# Fitting a nanobody to a KTSC domain

The site on this KTSC domain-containing protein from Paraburkholderia poses a mixed chemical problem. Aromatic rings and small helical side chains offer greasy surface, while nearby lysines and glutamines need either polar partners or water. A binder has to cover the first group without stranding the second.

Target sequence: METNHITLDSVESSQIGAIGHDPLTNTLAMQFKAKKDAPVYHYANVDAAMFEALKTAESVGKHFATHIKAFPQKYPCTRIPAPEVEV

Starting nanobody (VHH): QVQLVESGGGLVQAGGSLRLSCAASGSISSGGAMGWYRQAPGKERELVAAINFLGITDYADSVKGRFTISRDNAKNTVYLQMNSLKPEDTAVYYCNFLRVRLFGPSDGDKQYWGKGTPVTVSS

Computed backbone of the complex, before any changes:
């Protein structure tokens, strides 16, 4: 079950714009820098300790790539498109 | 492009051991993981073990304590030491390289697969 909203906070990274976490669902939310409306990606099975390690890493992008992206069977990814509410 | 060549498979009696090797050639980056998946007849391919360049590992529960993955960074080679083998470990074992882009989302990552090496564990 995807959450409807996870609060995103900006981070200092050349490639990552914002990250967030829902500790009730152990869901990491990540938004990468992009030229246009960037989708949000959810990564499952990310507990609070892993999120804190990511948030405080010297490089958020490198830590994400090595600890989360490299293990997709442990941390499955779901792409969350922008909502279709502006008509 | 990346090529993966497995070796070390074969027939072994239950309780025995095998060591699989996977040599990678081509453009290998430090931003990914290598590992092993297996597929038995009539079953889905499943993760066995994975290791990234930092030595962080992930194992399927069914093999923990019996299998050990390791990596020789100088040779771009990963090994799977399989001990205490059981007939249910019988499968084709596939080497996998997950090329992780250092930047960007996971849907931009690529996987590369070997041709597979059969392992048969007889009772």
């Amino acid at each position: 079950m995807e959450t409807n909203h996870i609060t995103l906070d900006s981070v200092e990274s050349s490639q990552i714009g914002a990250i967030g976490h829902d500790p009730l669902t152990n869901t990491l939310a990540m938004q990468f820098k992009a030229k246009k409306d960037a989708p949000v990606y959810h990564y499952a099975n990310v507990d609070a300790a892993m999120f804190e390690a990511l948030k405080t890493a010297e490089s958020v992008g490198k830590h994400f790539a090595t600890h989360i992206k490299a293990f997709p069977q442990k941390y499955p990814c779901t792409r969350i498109p922008a909502p279709e509410v502006e008509v | 492009q990346v090529q993966l060549v497995e070796s070390g498979g074969g027939l072994v009696q239950a309780g025995g051991s095998l060591r699989l090797s996977c040599a990678a050639s081509g453009s290998i980056s430090s931003g990914g993981a290598m590992g092993w998946y297996r597929q038995a007849p009539g079953k889905e391919r499943e993760l066995v073990a994975a290791i990234n360049f930092l030595g962080i590992t992930d194992y399927a529960d069914s093999v923990k304590g019996r299998f050990t993955i390791s990596r020789d960074n100088a040779k771009n080679t990963v090994y799977l030491q399989m001990n205490s083998l059981k007939p249910e470990d019988t499968a084709v074992y596939y080497c996998n390289f997950l090329r992780v882009r250092l930047f960007g989302p996971s849907d931009g990552d690529k996987q590369y697969w070997g041709k597979g090496t059969p392992v048969t564990v007889s009772s």

Numbering runs sequentially along each chain, without an antibody scheme. All structures and outcomes here are computed predictions, untested by experiment. Each mutant is built on, and compared with, the current lead, initially the starting nanobody. Substitutions are always in the binder.

## CDR3 and the target's Lys69

What does R101Q/S106V do, given that Arg101 hydrogen-bonds through its backbone to target Lys69, a like charge, and Ser106 bonds to target Tyr43?

Prediction: Affinity is about unchanged, and the lead stays. Gln101 keeps the backbone bond, while Val106 loses the Tyr43 bonds. Relief of charge repulsion may offset that loss.

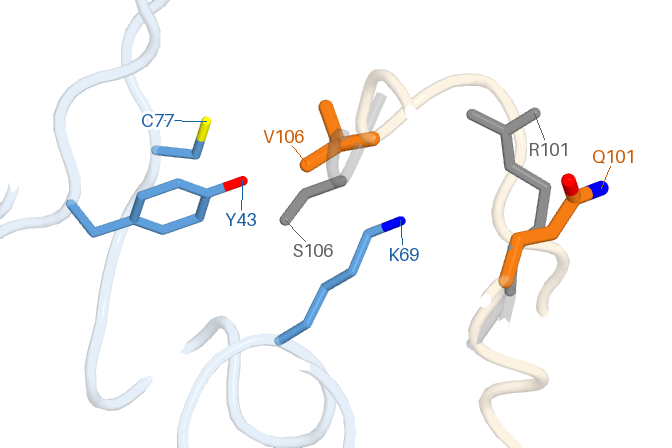
R101Q/S106V near target Tyr43, Lys69 and Cys77, with old side chains gray, new ones orange and target residues blue. Dashes in these pictures mark polar contacts in a single prediction; only those that persist from model to model count as bonds in the text.

What about N52F/I56P/S106G/D109E? Asn52 bonds to the backbone of target Thr66, Ile56 lies against target His67 and Phe71, Ser106 bonds to Tyr43, and Asp109 forms a salt bridge with Lys69.

Prediction: Affinity falls sharply, and no reliable pose emerges. Phenylalanine cannot make asparagine's side-chain bond and proline constrains the backbone, so either could contribute.

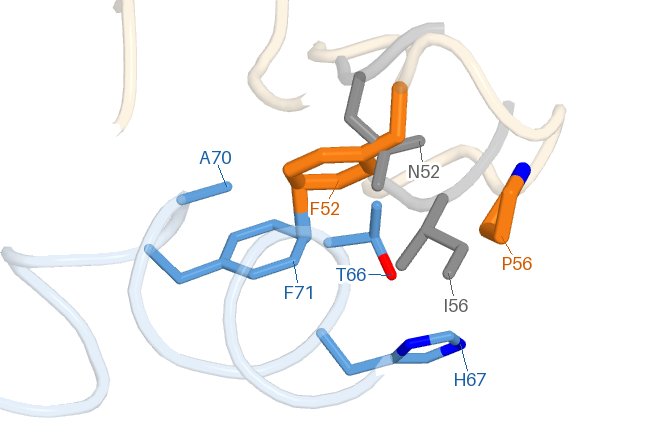
N52F/I56P beside target Thr66, His67 and Phe71.

How does G104S/S106R fare, where Gly104 makes a backbone bond to target Lys69 and Ser106 meets target Tyr43 and Cys77?

Prediction: Affinity holds roughly steady. Ser104 preserves the backbone bond, and Arg106 only grazes the target, suggesting that the Tyr43 bonds are dispensable.

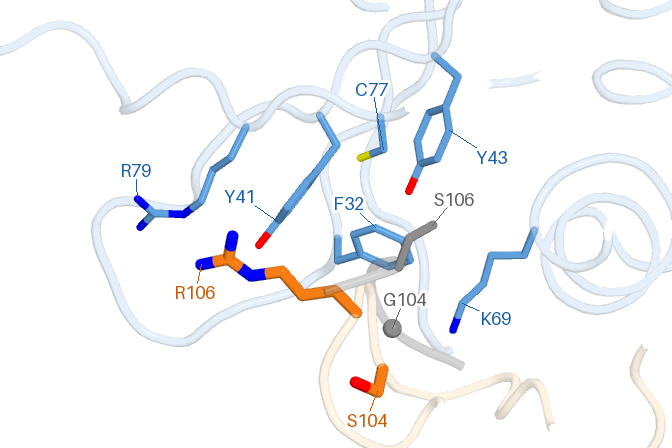
G104S/S106R near target Tyr41, Lys69 and Arg79.

What follows from G104N/S106L/D107S/D109I, which replaces residues bonded to target Lys69 (Gly104, Asp109), Tyr43 (Ser106) and Tyr41 (Asp107)?

Prediction: There is little change in affinity. Asn104 and Ser107 make no lasting contact, Leu106 brushes Tyr41, and Ile109 rests against Lys69. This stretch appears tolerant, even of losing its salt bridge.

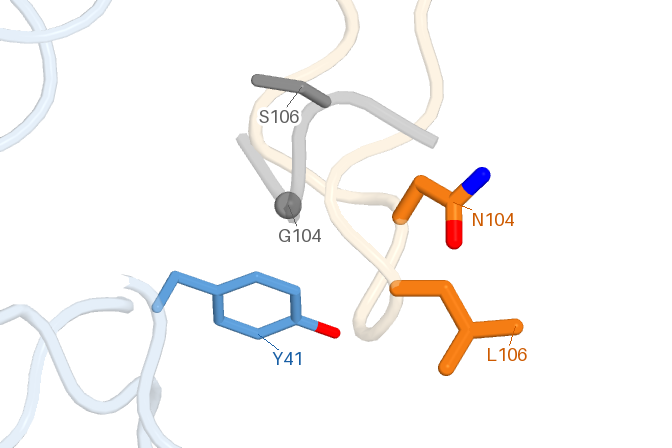
G104N/S106L near target Tyr41, with the old binder overlaid on the new pose.

What happens with R101S/L102R, where Arg101 sits by target Lys69 and Leu102 touches target Lys62?

Prediction: Affinity rises, and this mutant becomes the current lead. Ser101 keeps the backbone bond to Lys69 and adds a side-chain bond, Arg102 meets target Gln15, and Ser106 loses its Tyr43 bonds. Replacing a repelling charge with a hydrogen-bond partner plausibly helps, though the substitutions are not separated.

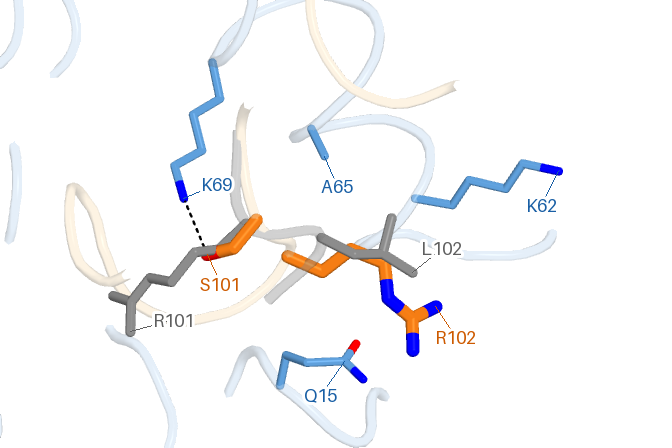
R101S/L102R among target Gln15, Lys62 and Lys69.

## The patch around the target's Phe71

What comes of A33Y/I56Y, when Ala33 and Ile56 both touch target Phe71 and Ile56 also meets His67?

Prediction: Affinity falls steeply, with no dependable pose. Two added rings may overcrowd this patch.

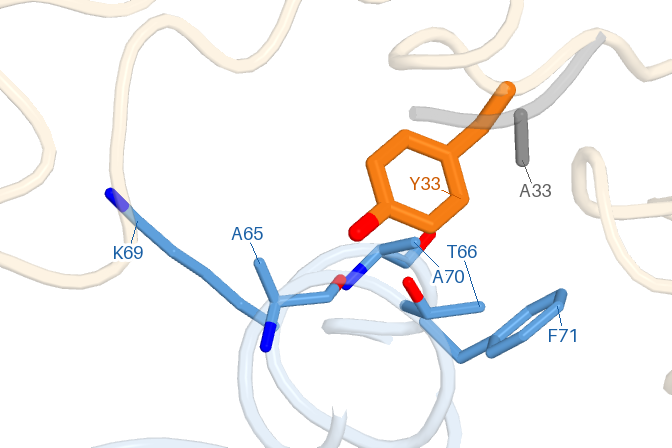
A33Y near target Ala70 and Phe71, overlaid on the lead's pose.

And A33D/D109N, replacing Ala33 against target Phe71 and Asp109 opposite target Lys69?

Prediction: A large fall in affinity leaves the pose uncertain. Since an earlier mutant tolerates losing the salt bridge, the likelier cause is aspartate's charge against a nonpolar surface.

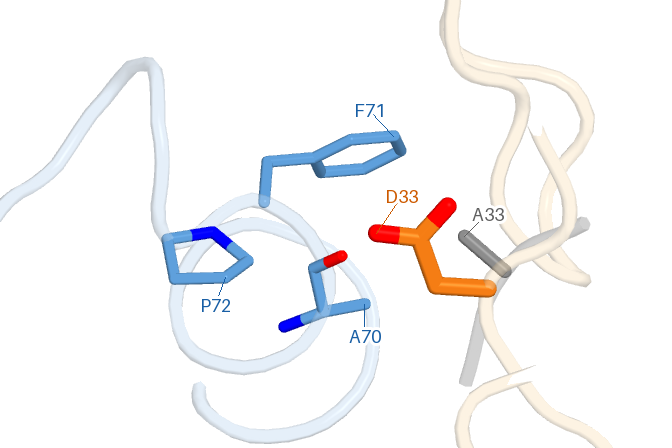
A33D near target Ala70, Phe71 and Pro72, overlaid on the lead's pose.

What is the effect of A50Y/I56L/G104E/D109Y? Ala50 and Ile56 contact target Phe71, Gly104 lies near target Lys69, and Asp109 pairs with that lysine.

Prediction: Affinity falls a long way, and the model finds no convincing placement. Tyr50 may crowd Phe71, but the other substitutions could share the blame.

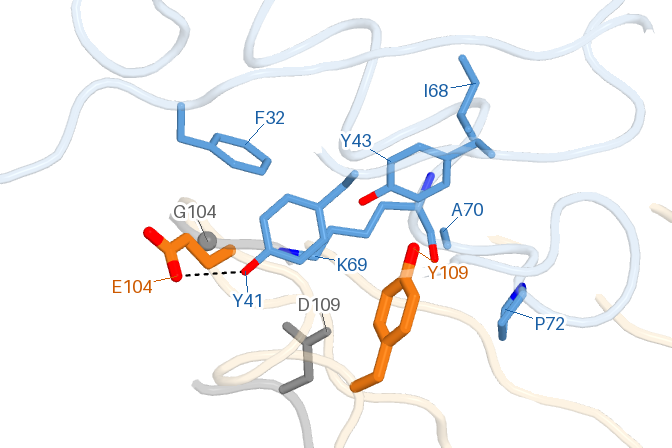
G104E/D109Y near target Phe32, Tyr41 and Lys69.

How does G31L/I56G compare, with Gly31 making no stable contact and Ile56 covering target His67 and Phe71?

Prediction: Affinity rises, and both substitutions enter the current lead. Leu31 reaches target Ala65, while Gly56 only skims Phe71. Binder Thr57 gains a backbone bond to target Lys74, and Ala33 regains contact with target Ala70. New nonpolar contact and a closer approach by CDR2 may both contribute.

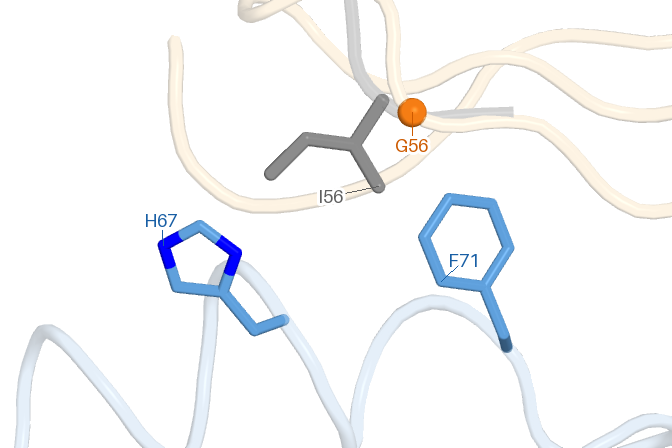
I56G beside target His67 and Phe71.

## Along the target's helix

What does L54P/F103G/G104P/Q111R bring? Leu54 touches target Thr66, Phe103 meets target Gln15 and bonds to Lys69 through its backbone, Gly104 grazes target Phe32 and Lys69, and Gln111 has no lasting partner.

Prediction: Affinity rises, making this the current lead. Pro54 retains Thr66, Gly103 keeps the backbone bond, and Arg111 brushes target Pro72. Pro104 lies against Phe32 and target Tyr41, with its own backbone bond to Lys69. Binder Tyr37 gains a bond to target Gln73, while Arg102 leaves Gln15. Proline suits aromatic faces and may stiffen the loop, though no substitution can be credited alone.

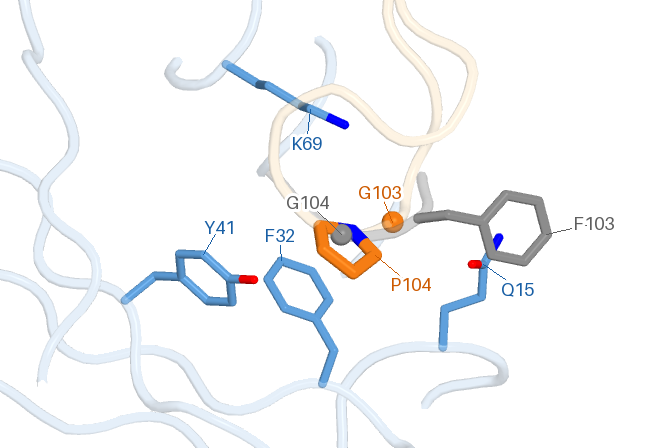
F103G/G104P among target Gln15, Phe32, Tyr41 and Lys69.

What about N52I/V100W, where Asn52 contacts target Thr66 and Phe71, and Val100 sits against target Ala65 and Lys69?

Prediction: Affinity falls drastically, and no trustworthy pose remains. Isoleucine cannot supply the side-chain bond to Thr66, and tryptophan is probably too large here.

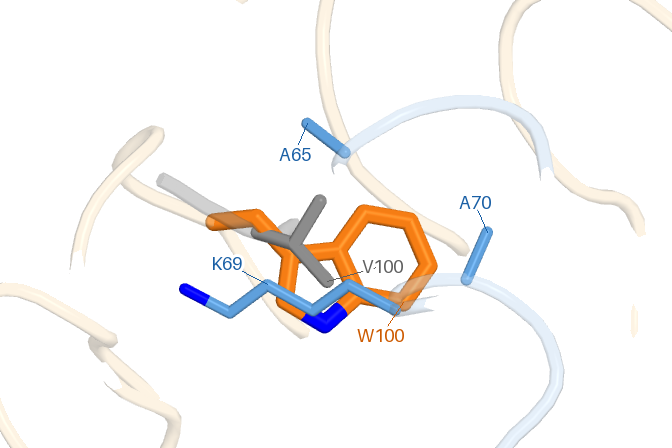
V100W against target Ala65, Lys69 and Ala70.

How does A50G/P54G fare, with Ala50 on target Phe71 and Pro54 on target Thr66?

Prediction: The fall in affinity is large. Gly50 hardly reaches Phe71, and Gly54 loses Thr66. The glycines probably give up packing and loosen CDR2.

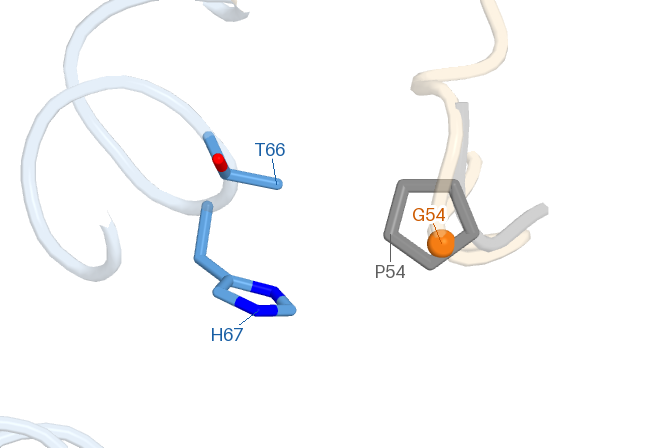
P54G near target Thr66 and His67.

What results from S30T/L98A, given that Ser30 has no regular contact and Leu98 touches target Ala70 and Pro72?

Prediction: Affinity falls heavily. Neither new residue holds a contact, and binder Tyr37 loses its bond to Gln73. Alanine probably leaves a gap that leucine fills.

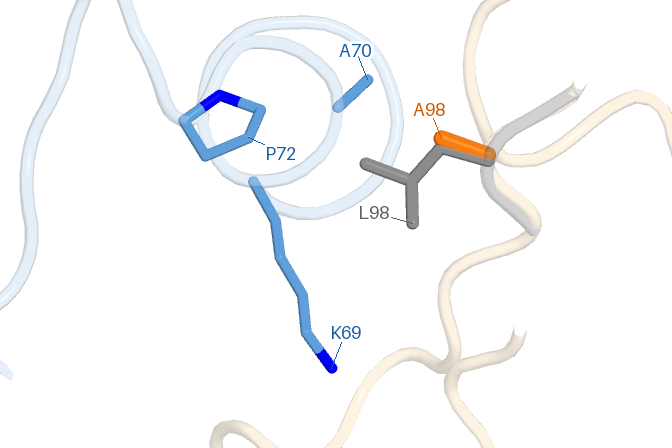
L98A near target Lys69, Ala70 and Pro72.

What changes with L31H/V100I, when both old residues touch target Ala65 and Val100 also meets Lys69?

Prediction: Affinity falls. His31 adds contact with target Lys62 and Ile100 with Ala70, but binder Leu98 loses Ala70. The extra bulk may displace a more useful contact.

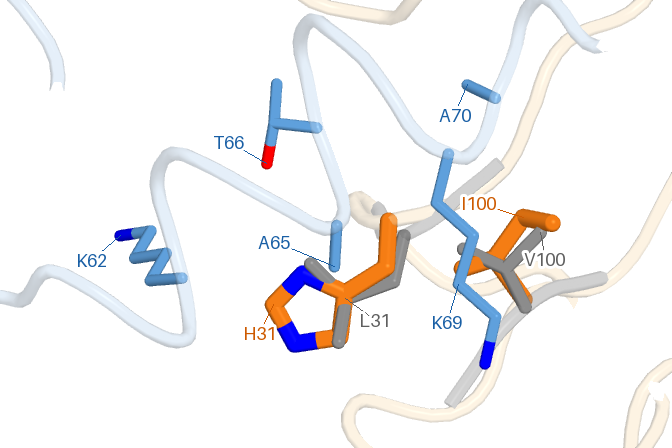
L31H/V100I along target Lys62, Ala65, Lys69 and Ala70.

## The helix ends and the aromatic strands

What does A33M/R102Q do, where Ala33 touches target Ala70 and Phe71, and Arg102 now lies on target Gly61 and Lys62?

Prediction: This mutant's affinity falls. Gln102 keeps both contacts, but Met33 loses Phe71 and binder Leu98 loses Ala70. Methionine may be too long for a close fit.

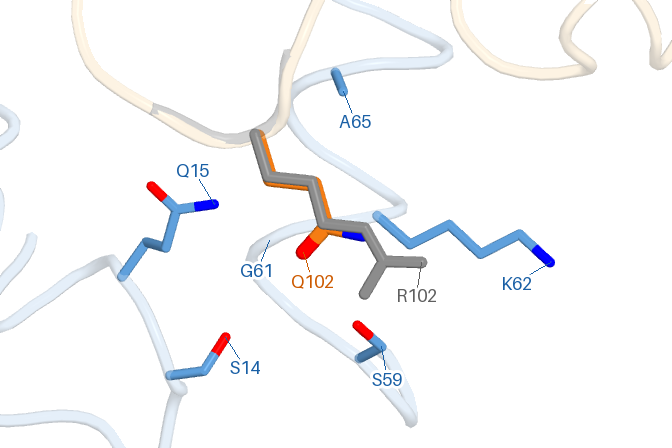
R102Q near target Gln15, Gly61 and Lys62.

And S30R/L31F/R102V/P104I? Ser30 has no partner, Leu31 touches target Ala65, Arg102 meets target Gly61 and Lys62, and Pro104 covers target Phe32 and Tyr41.

Prediction: Affinity falls. Arg30 finds no partner, Phe31 adds Lys62, Val102 trades Lys62 for Gln15, and Ile104 keeps proline's contacts. Binder Leu98 again loses Ala70, which may matter, but the contacts single out no cause.

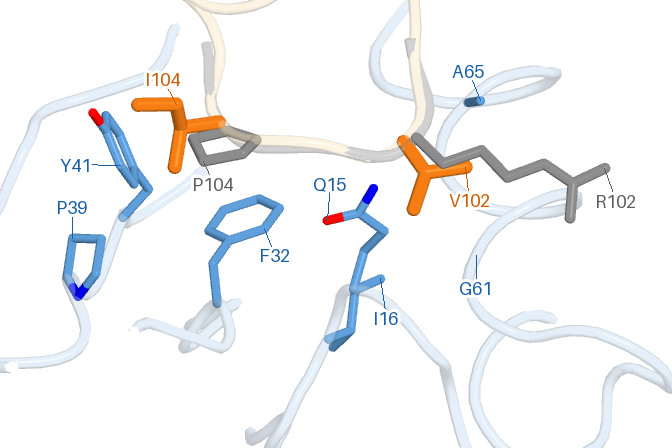
R102V/P104I near target Gln15, Phe32, Tyr41 and Gly61.

What follows from G32L/R111V, where Gly32 only grazes target Ala70 and Arg111 target Pro72?

Prediction: Affinity falls markedly. Both light contacts vanish, as do the binder's bonds to target Gln73 and Lys74. The loss of these bonds elsewhere suggests a shifted pose, perhaps because CDR1 needs glycine's flexibility.

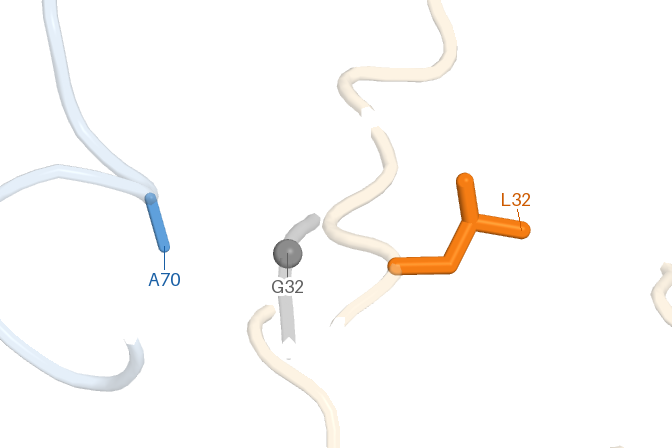
G32L near target Ala70.

How does L98A/P105I compare, with Leu98 on target Ala70 and Pro72, and Pro105 on target Tyr41 and Cys77?

Prediction: A steep fall in affinity results. Ile105 meets Phe32 and Tyr41 and bonds to Lys69 through its backbone, but Ala98 loses contact, and binder Leu31, Ala33 and Tyr37 each lose an interaction. Both mutants carrying L98A fare poorly, which points toward the missing leucine.

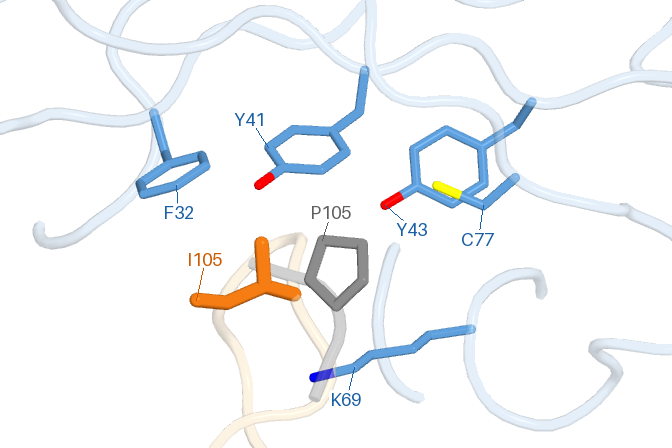
P105I near target Phe32, Tyr41, Lys69 and Cys77.

## The assembled interface

The best design carries G31L/L54P/I56G/R101S/L102R/F103G/G104P/Q111R. Its predicted affinity is far above the start's, with moderate confidence in the modelled interface.

Final sequence: QVQLVESGGGLVQAGGSLRLSCAASGSISSLGAMGWYRQAPGKERELVAAINFPGGTDYADSVKGRFTISRDNAKNTVYLQMNSLKPEDTAVYYCNFLRVSRGPPSDGDKRYWGKGTPVTVSS

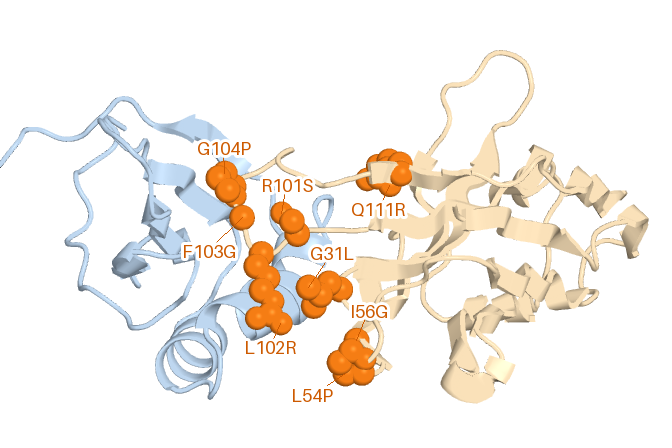
The final complex, with the target pale blue, the binder pale orange and side chains differing from the start as orange spheres.

The predictions favor close nonpolar cover of target Ala65 and Ala70 to Pro72: small alanines at binder positions 33 and 50, leucines at 31 and 98, and valine at 100. Glycines at 32 and 56 appear to allow that fit. Target Thr66 is served by a hydrogen bond from Asn52 and packing from Pro54, while binder Tyr37, Thr57 and Asp58 bond to target Gln73 and Lys74.

Around target Lys69, the predictions favor a small hydroxyl at 101 and backbone bonds from CDR3, with prolines at 104 and 105 against the neighboring aromatic rings. Positions 106, 107 and 109 seem more forgiving. Because substitutions always come in groups, these assignments are inferences, but the modelled outcomes argue against bulk or charge at 33, large rings at 50 or 100, a nonpolar residue at 52, and trimming Leu98 or Ala50 and Pro54.